Engineer: The site on this DUF4926 domain-containing protein mixes acidic side chains with hydrophobic strands. How can a nanobody satisfy both?

The target: MSDTMIAMELIHADNLTPDQVMLGDLIKVDEDIVEVIFIESDSTGDNYDIQTENEFGEKEVTQYAYTDLIPLYVFTEEE

The starting nanobody, numbered sequentially: QVQLAESGGGLVQPGGSLRLSCSASGGISSFNRMGWYRQAPGKQRELVASITTSDPTKTNYADSVKGRFTISRDNVEKRVYLEMNNLKPEDTAVYYCNAIRRPLIYWGQGTQVTVSS

A model of the two together, with the target as the first chain:
């Protein structure tokens, strides 16, 4: 059996409302694609705080309204 | 390897209905999210609908299909469905099932849907 290296491509897969975001998701915040490490909503579900971590270990919290759309990114095999 | 199998495509008259089905080898419970993309000749592949496998109330739809298409999953977590109603010629495309087990996405082979009088 041949030894095959599979090349992977990062693609925009979906636009999620905050209630659809899961821990470990790669999302776009401003111009950066970052990993979701914490999610918390307020008591009414109107607002969500989502904490992300970049490749350098830097953490940031972004607040979203429940109607906001958050770009989800995933890896796919290159064509 | 993950293998996704689509079924339910075909030829239908405008205003008709089709139900697409997608199964995954080993079931769907290992995936976080599943959905459907479509691609018409000469066009970019576009997201049609998506669903959170662990919570089927968490869905998303393209604006062009809202109110006409419904994504769902079965209760035993084997399949994801796309119920397509009031089909229009512009819905003609190859429909691809996808499954996300983060951070990866997997694709089915596609099934042709043709809406023509």
């Amino acid at each position: 059996m041949s030894d095959t290296m599979i090349a992977m491509e990062l693609i925009h897969a979906d636009n999620l409302t905050p209630d659809q975001v899961m821990l470990g998701d790669l999302i776009k915040v401003d111009e950066d694609i970052v990993e979701v490490i914490f999610i918390e909503s307020d008591s009414t579900g109107d607002n969500y705080d989502i904490q992300t971590e970049n490749e350098f270990g830097e953490k940031e919290v972004t607040q979203y309204a429940y109607t906001d759309l958050i770009p989800l990114y995933v890896f796919t095999e290159e064509e | 390897q993950v293998q996704l199998a689509e079924s339910g495509g075909g030829l239908v008259q405008p205003g008709g209905s089709l139900r697409l089905s997608c199964s995954a080898s080993g079931g769907i419970s290992s995936f976080n999210r599943m959905g459907w993309y479509r691609q018409a000749p000469g066009k970019q592949r576009e997201l049609v609908a998506s669903i959170t496998t662990s919570d089927p109330t968490k869905t998303n739809y393209a604006d062009s299909v809202k109110g006409r298409f419904t994504i769902s999953r079965d209760n035993v977590e084997k399949r994801v469905y796309l119920e397509m109603n009031n089909l229009k010629p512009e819905d003609t495309a190859v429909y691809y099932c996808n499954a996300i087990r983060r951070p990866l996405i997997y694709w089915g082979q596609g099934t042709q849907v043709t809406v023509s009088s």

Analyst: Nothing here is measured; structures and effects on binding alike are model predictions. Initially, the binder's Arg33, Ser50 and Asn60 gather around target Asp14, while its CDR3 loop lies along target Val74 to Thr76.

Engineer: One trial swaps threonine 52 to asparagine and leucine 104 to isoleucine. Thr52, in CDR2, has no stable contact; Leu104, in CDR3, touches target Phe75. Is predicted recognition compromised?

Analyst: No, it improves, and this becomes the parent, the design that new swaps build on. Ile104 meets target Met8, Asn52 makes no lasting contact, and binder Arg33 gains a hydrogen bond to target Gln20. The new hydrophobic pairing may help, but neither swap is isolated.

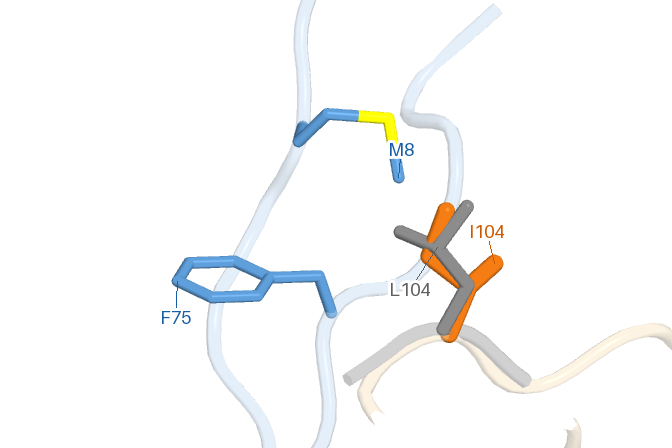
Leucine 104 to isoleucine near Met8 and Phe75, with the old side chain gray, the new orange and target residues blue. Each close-up shows one of several predicted models, with close polar atoms joined by dashes; the text follows the consensus of the predictions, so the two can differ.

Engineer: Proline 103 to phenylalanine? This CDR3 proline rests against target Phe75, their backbones hydrogen-bonded. Is modelled binding tightened or loosened?

Analyst: Seemingly neither, so the parent stays. Phe103 keeps both contacts and adds target Leu26, while binder Arg33 trades target Asp14 for Asp25. There appears to be room for the ring, but no net reward.

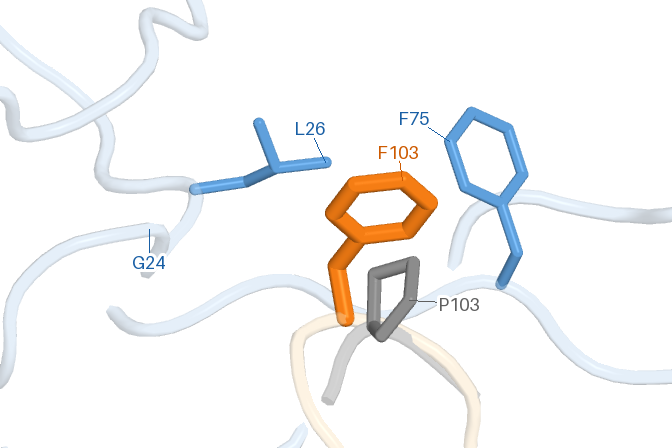
Proline 103 to phenylalanine, with target Gly24, Leu26 and Phe75.

Engineer: Take threonine 53 to valine with arginine 102 to alanine. Thr53 has no regular partner; Arg102 lies along target Leu23 to Asp25, hydrogen-bonding to Leu23's backbone. How does this fare in prediction?

Analyst: About equally, leaving the parent unchanged. Val53 stays unengaged and Ala102 only grazes target Gly24 and Asp25. Binder Arg33 again moves to Asp25, perhaps compensating.

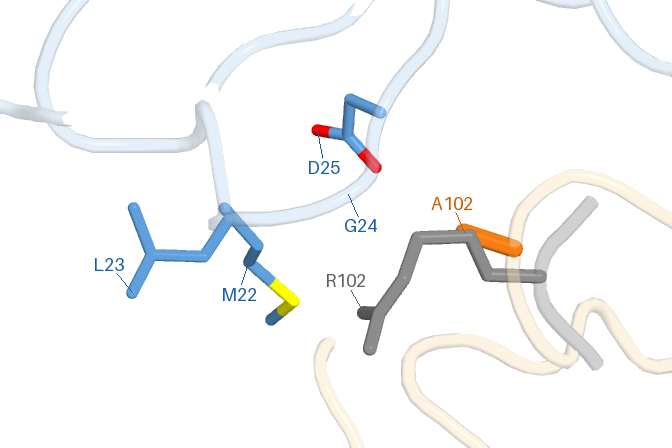
Arginine 102 to alanine, with target Met22 through Asp25.

Engineer: Arginine 33 to alanine? This CDR1 arginine forms a salt bridge with target Asp14, touches Leu16 and hydrogen-bonds to Gln20. Does predicted recognition suffer?

Analyst: Yes, severely, and the swap is dropped. The model cannot place the binder reliably. A methyl group offers neither charge nor reach, suggesting that arginine anchors the interface.

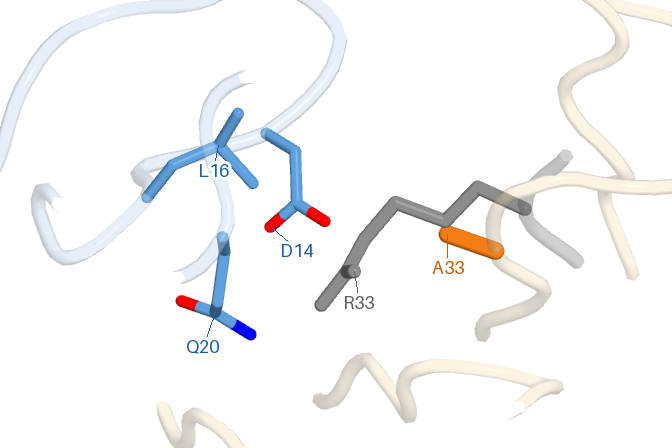
Arginine 33 to alanine, with target Asp14, Leu16 and Gln20.

Engineer: With isoleucine 100 to leucine, where CDR3 meets target Val74, is computed binding tighter or looser?

Analyst: Looser, by the look of it, so isoleucine stays. Leu100 still touches Val74, though binder Lys58 loses its packing against target Asp19. Branching nearer the backbone may fit better here.

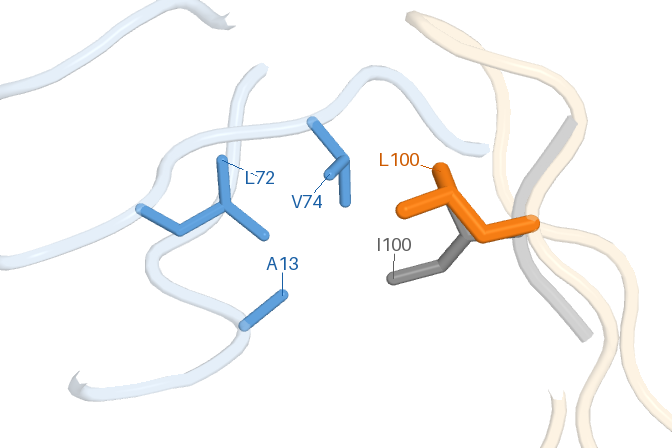
Isoleucine 100 to leucine, with target Ala13, Leu72 and Val74.

Engineer: How is arginine 33 to lysine with arginine 102 to lysine expected to fare? The first holds target Asp14, Leu16 and Gln20, the second Leu23 to Asp25.

Analyst: Far worse, with no dependable pose, so both are discarded. The charges survive, so arginine's flat, hydrogen-bonding guanidinium group may matter at one or both positions.

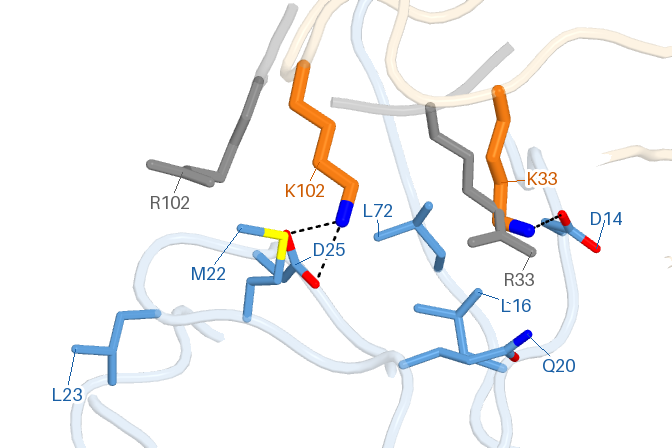
Arginines 33 and 102 to lysine, with target residues including Asp14, Gln20 and Asp25.

Engineer: Isoleucine 105 to valine? This CDR3 residue contacts target Val74 and Thr76 and pairs backbones with Phe75. Is modelled recognition compromised?

Analyst: Yes, heavily; the parent stands. Val105 retains those contacts, though binder Arg33 loses its bond to target Gln20. The missing carbon may loosen packing, but the contacts hardly explain so large a drop.

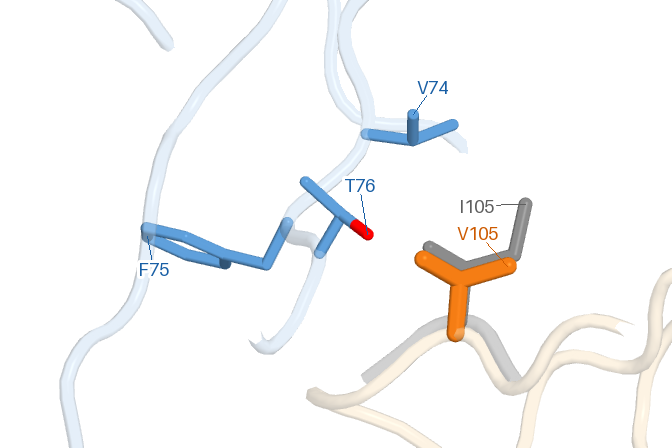
Isoleucine 105 to valine beside target Val74, Phe75 and Thr76, with the old binder overlaid on the new pose.

Engineer: Consider arginine 33 to lysine with arginine 102 to tyrosine, again changing the partners of target Asp14 and Asp25. Is predicted binding tightened or loosened?

Analyst: Greatly loosened, with no credible pose, and neither is kept. Lys33 is common to both double swaps of these arginines, making it the suspect, though not yet separately tested.

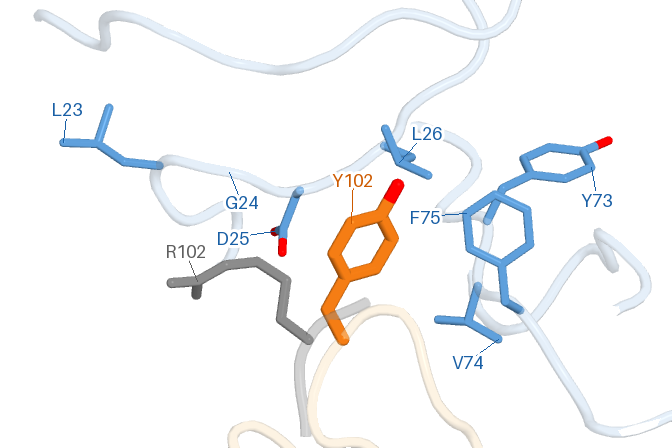
Arginine 102 to tyrosine, superimposed on the parent's pose, with target Leu23 to Leu26 and Tyr73 to Phe75.

Engineer: What is predicted for arginine 33 to asparagine with serine 50 to threonine? Both old residues bond to target Asp14, Ser50 from CDR2.

Analyst: It fares far worse and is set aside. Both replacements hydrogen-bond to Asp14, but the salt bridge is gone, and binder Leu47 and Ile100 lose target Asp14 and Val74 respectively. Neutral bonds may not replace the charge, or threonine may crowd the site.

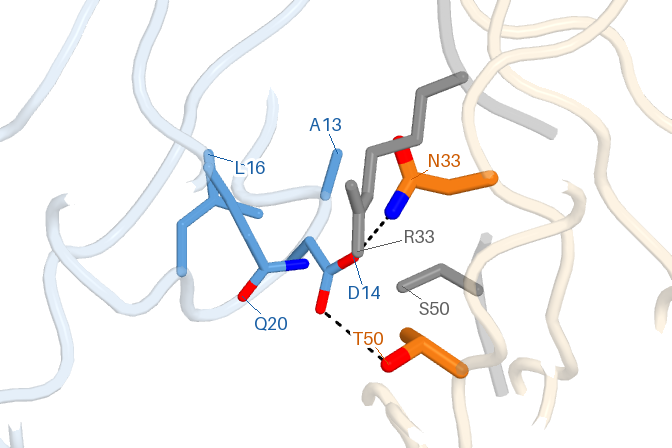
Arginine 33 to asparagine and serine 50 to threonine, with target Ala13, Asp14, Leu16 and Gln20.

Engineer: Now serine 50 to asparagine, lysine 58 to glutamine and isoleucine 100 to leucine. Ser50 bonds to target Asp14, Lys58 touches Gln20 and pairs with Asp19, and Ile100 meets Val74. Is computed recognition compromised?

Analyst: Yes, badly; no convincing pose emerges, and the parent remains. Leu100 is already unfavorable alone, and removing the charge opposite target Asp19 may add to that.

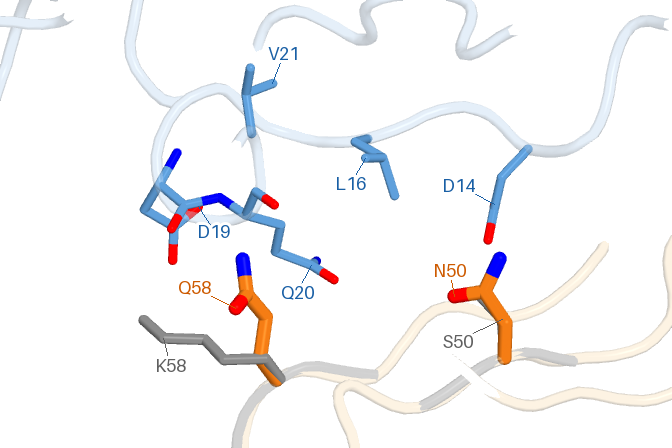
Lysine 58 to glutamine and serine 50 to asparagine, overlaid on the parent's pose, near target Asp14, Asp19 and Gln20.

Engineer: And asparagine 32 to methionine, serine 50 to arginine and lysine 58 to leucine? Their main target partners are Met22, Asp14 and Asp19, respectively. Tighter or looser in the model?

Analyst: Much looser, with the placement uncertain, so none carries forward. Leucine cannot form a salt bridge and arginine may crowd Ser50's space, but the effects are inseparable.

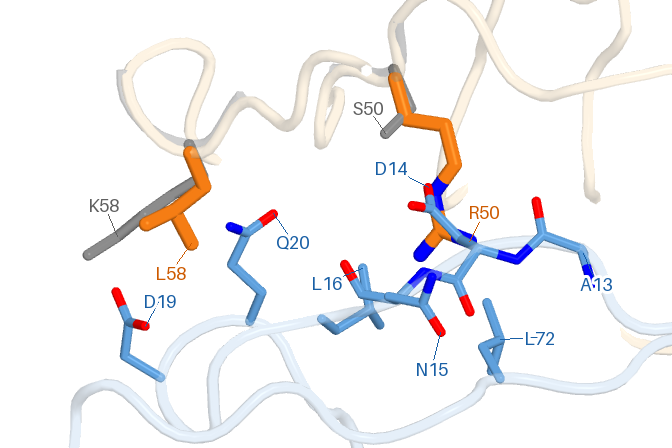
Serine 50 to arginine and lysine 58 to leucine, superimposed on the parent's pose, near target Asp14, Asp19 and Gln20.

Engineer: Threonine 59, in CDR2, hydrogen-bonds through its backbone to target Gln20. How should threonine 59 to proline fare?

Analyst: Better, in prediction, and it becomes the parent. Pro59 has no persistent contact; binder Lys58's backbone now bonds to Gln20, while Arg33 lets go of it. Proline restricts the backbone and may hold its neighbors in a useful shape.

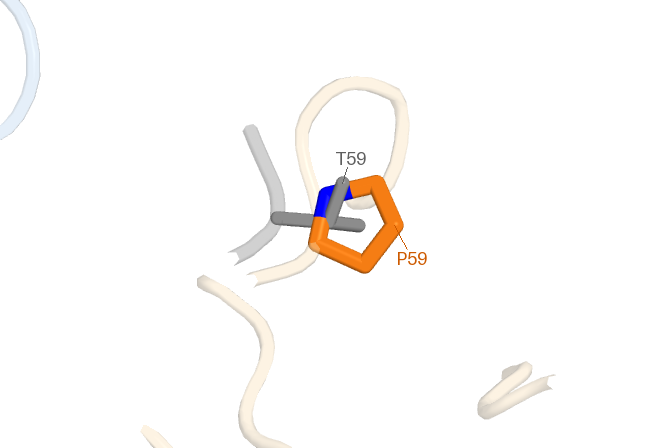
Threonine 59 to proline, with no target residue near enough to draw.

Engineer: Take asparagine 32 to glycine, proline 103 to leucine and isoleucine 105 to threonine. Asn32 brushes target Met22; the others line the strand around target Phe75. Is predicted recognition compromised?

Analyst: Yes, sharply, with no trustworthy pose; the parent holds. Polar threonine may suit target Val74 poorly, and the other swaps may add flexibility, but none is isolated.

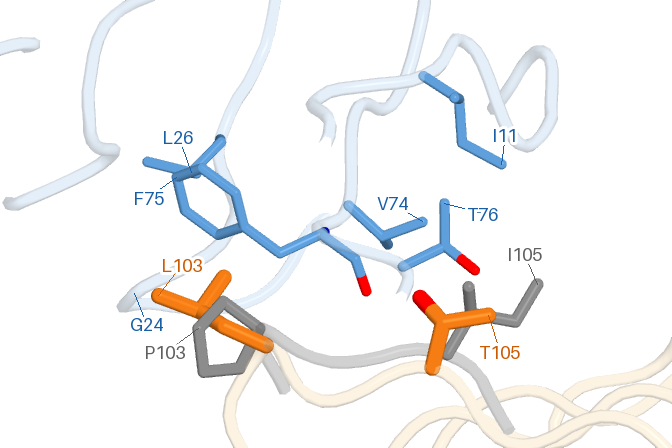
Isoleucine 105 to threonine and proline 103 to leucine, overlaid on the parent's pose, near target Leu26 and Val74 to Thr76.

Engineer: Threonine 53 to valine, threonine 57 to valine and arginine 102 to valine? Neither CDR2 threonine has a stable contact; Arg102 touches target Gly24 and pairs with Asp25. Does modelled binding tighten or loosen?

Analyst: It tightens, making this the parent. Val102 sits against target Gly24, while Val53 and Val57 stay unengaged. Binder Arg33 leaves target Asp14 for Asp25 and adds Met22. That change of acidic partner also occurs in trials without a gain, so it is no full explanation, and no single swap can be credited.

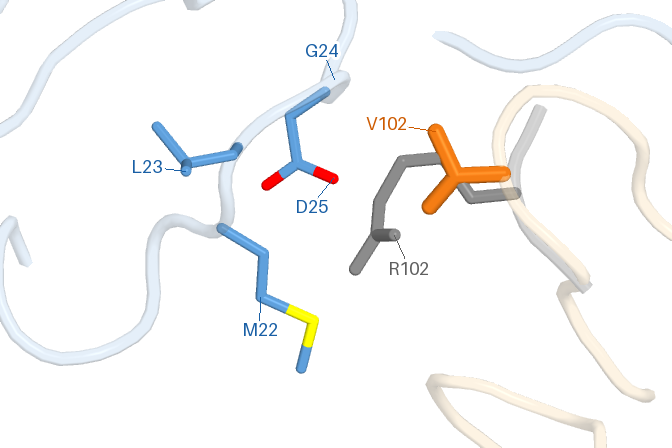
Arginine 102 to valine, with target Met22, Leu23, Gly24 and Asp25.

Engineer: What about arginine 33 to serine, asparagine 52 to proline and isoleucine 104 to tryptophan? Arg33 now contacts target Gln20, Met22, Asp25 and Leu72; Asn52 touches Met22, and Ile104 Met8.

Analyst: The variant is predicted to fare far worse and is dropped. Trp104 spans target Met8 and Phe75, but Ser33 and Pro52 hold nothing steadily, and binder Asn32 and Val102 lose their contacts. Losing arginine is the likeliest cause.

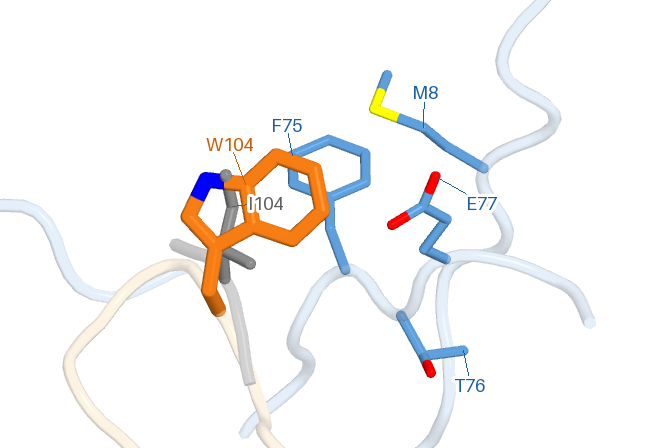
Isoleucine 104 to tryptophan, with target Met8, Phe75, Thr76 and Glu77.

Engineer: Proline 103 to asparagine with isoleucine 105 to glutamate? Both old residues pair backbones with target Phe75; Pro103 also touches Leu26, and Ile105 Val74 and Thr76. Is computed recognition compromised?

Analyst: Yes, severely, with no reliable pose, so the parent stays. Polar groups probably suit this hydrophobic patch poorly, especially a negative charge on an acidic target.

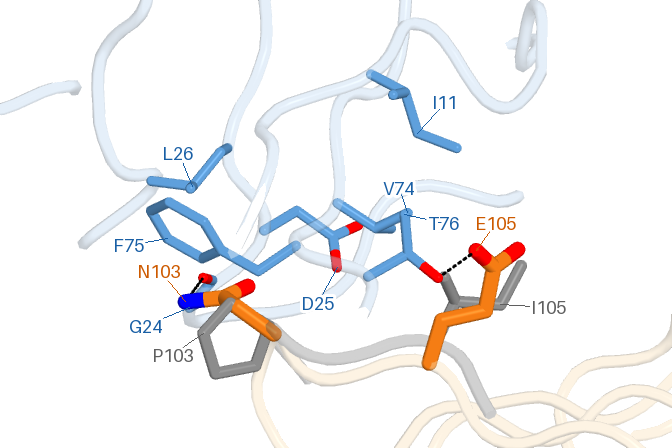
Isoleucine 105 to glutamate and proline 103 to asparagine, near target Leu26, Val74, Phe75 and Thr76.

Engineer: With serine 50 to arginine alone, replacing the hydroxyl bonded to target Asp14, is predicted binding tightened or loosened?

Analyst: Loosened, and serine is kept. Arg50 forms a salt bridge with Asp14, but binder Leu47 loses contact with that residue. Bulk apparently costs more than charge earns.

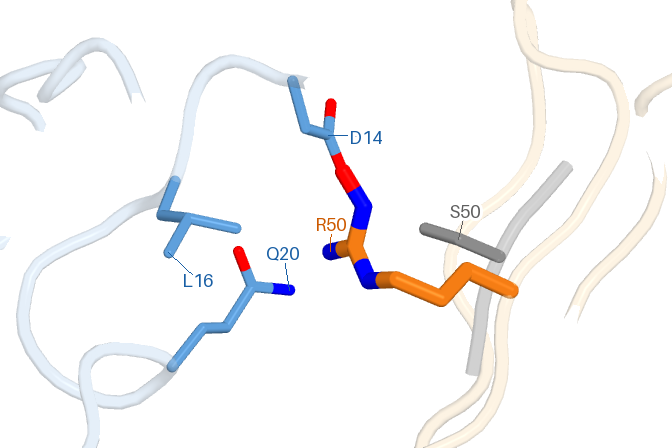
Serine 50 to arginine, with target Asp14, Leu16 and Gln20.

Engineer: How does arginine 33 to lysine fare alone? The arginine bonds to target Gln20's backbone and Asp25, and lies against Met22 and Leu72.

Analyst: Far worse in the model, so it is not adopted. Lys33 keeps Gln20, Asp25 and Leu72 but exchanges Met22 for Leu16. Charge alone seems insufficient; the broad guanidinium group probably fits better.

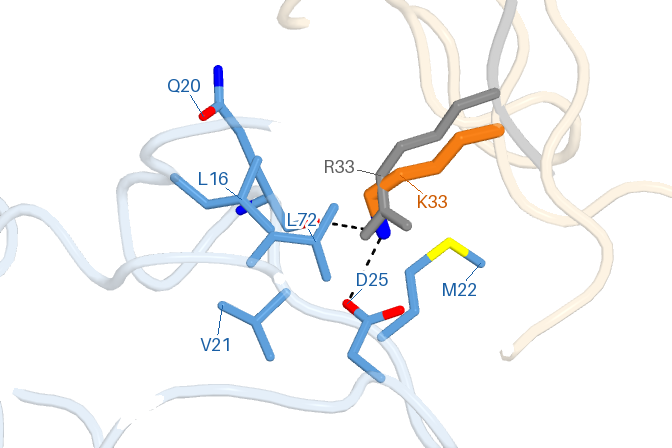
Arginine 33 to lysine, with target residues including Leu16, Gln20, Met22, Asp25 and Leu72.

Engineer: Which design is best overall?

Analyst: The one carrying Asn52, Val53, Val57, Pro59, Val102 and Ile104, predicted with a confident interface to be far better than the start: QVQLAESGGGLVQPGGSLRLSCSASGGISSFNRMGWYRQAPGKQRELVASINVSDPVKPNYADSVKGRFTISRDNVEKRVYLEMNNLKPEDTAVYYCNAIRVPIIYWGQGTQVTVSS

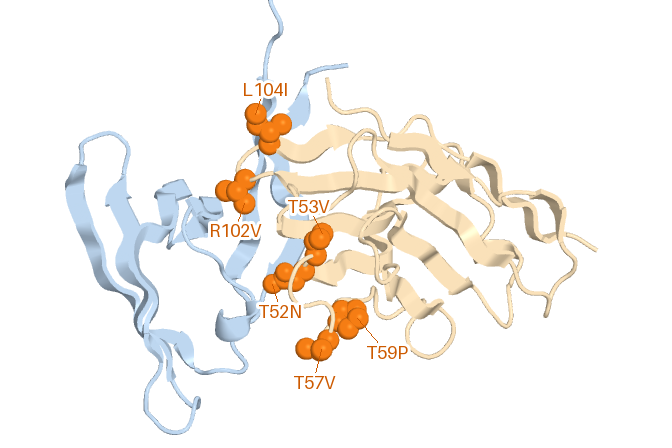
The final complex, target pale blue and binder pale orange, with changed side chains as orange spheres.

Engineer: So what does this target want?

Analyst: The predictions favor arginine at binder position 33, reaching an aspartate on the target, and a small serine at 50 facing target Asp14. Binder Asn60 also bonds to Asp14, and Lys58 pairs with target Asp19, though neither is tested alone. In CDR3, they favor isoleucines at 100 and 105 against target Val74, with the backbones of 103 and 105 bonded to Phe75. Proline at 59 helps, 103 tolerates phenylalanine, and 102 needs no charge. They disfavor replacing Arg33, even with lysine, enlarging Ser50, reshaping Ile100 or Ile105, and probably putting polar side chains against the hydrophobic strand.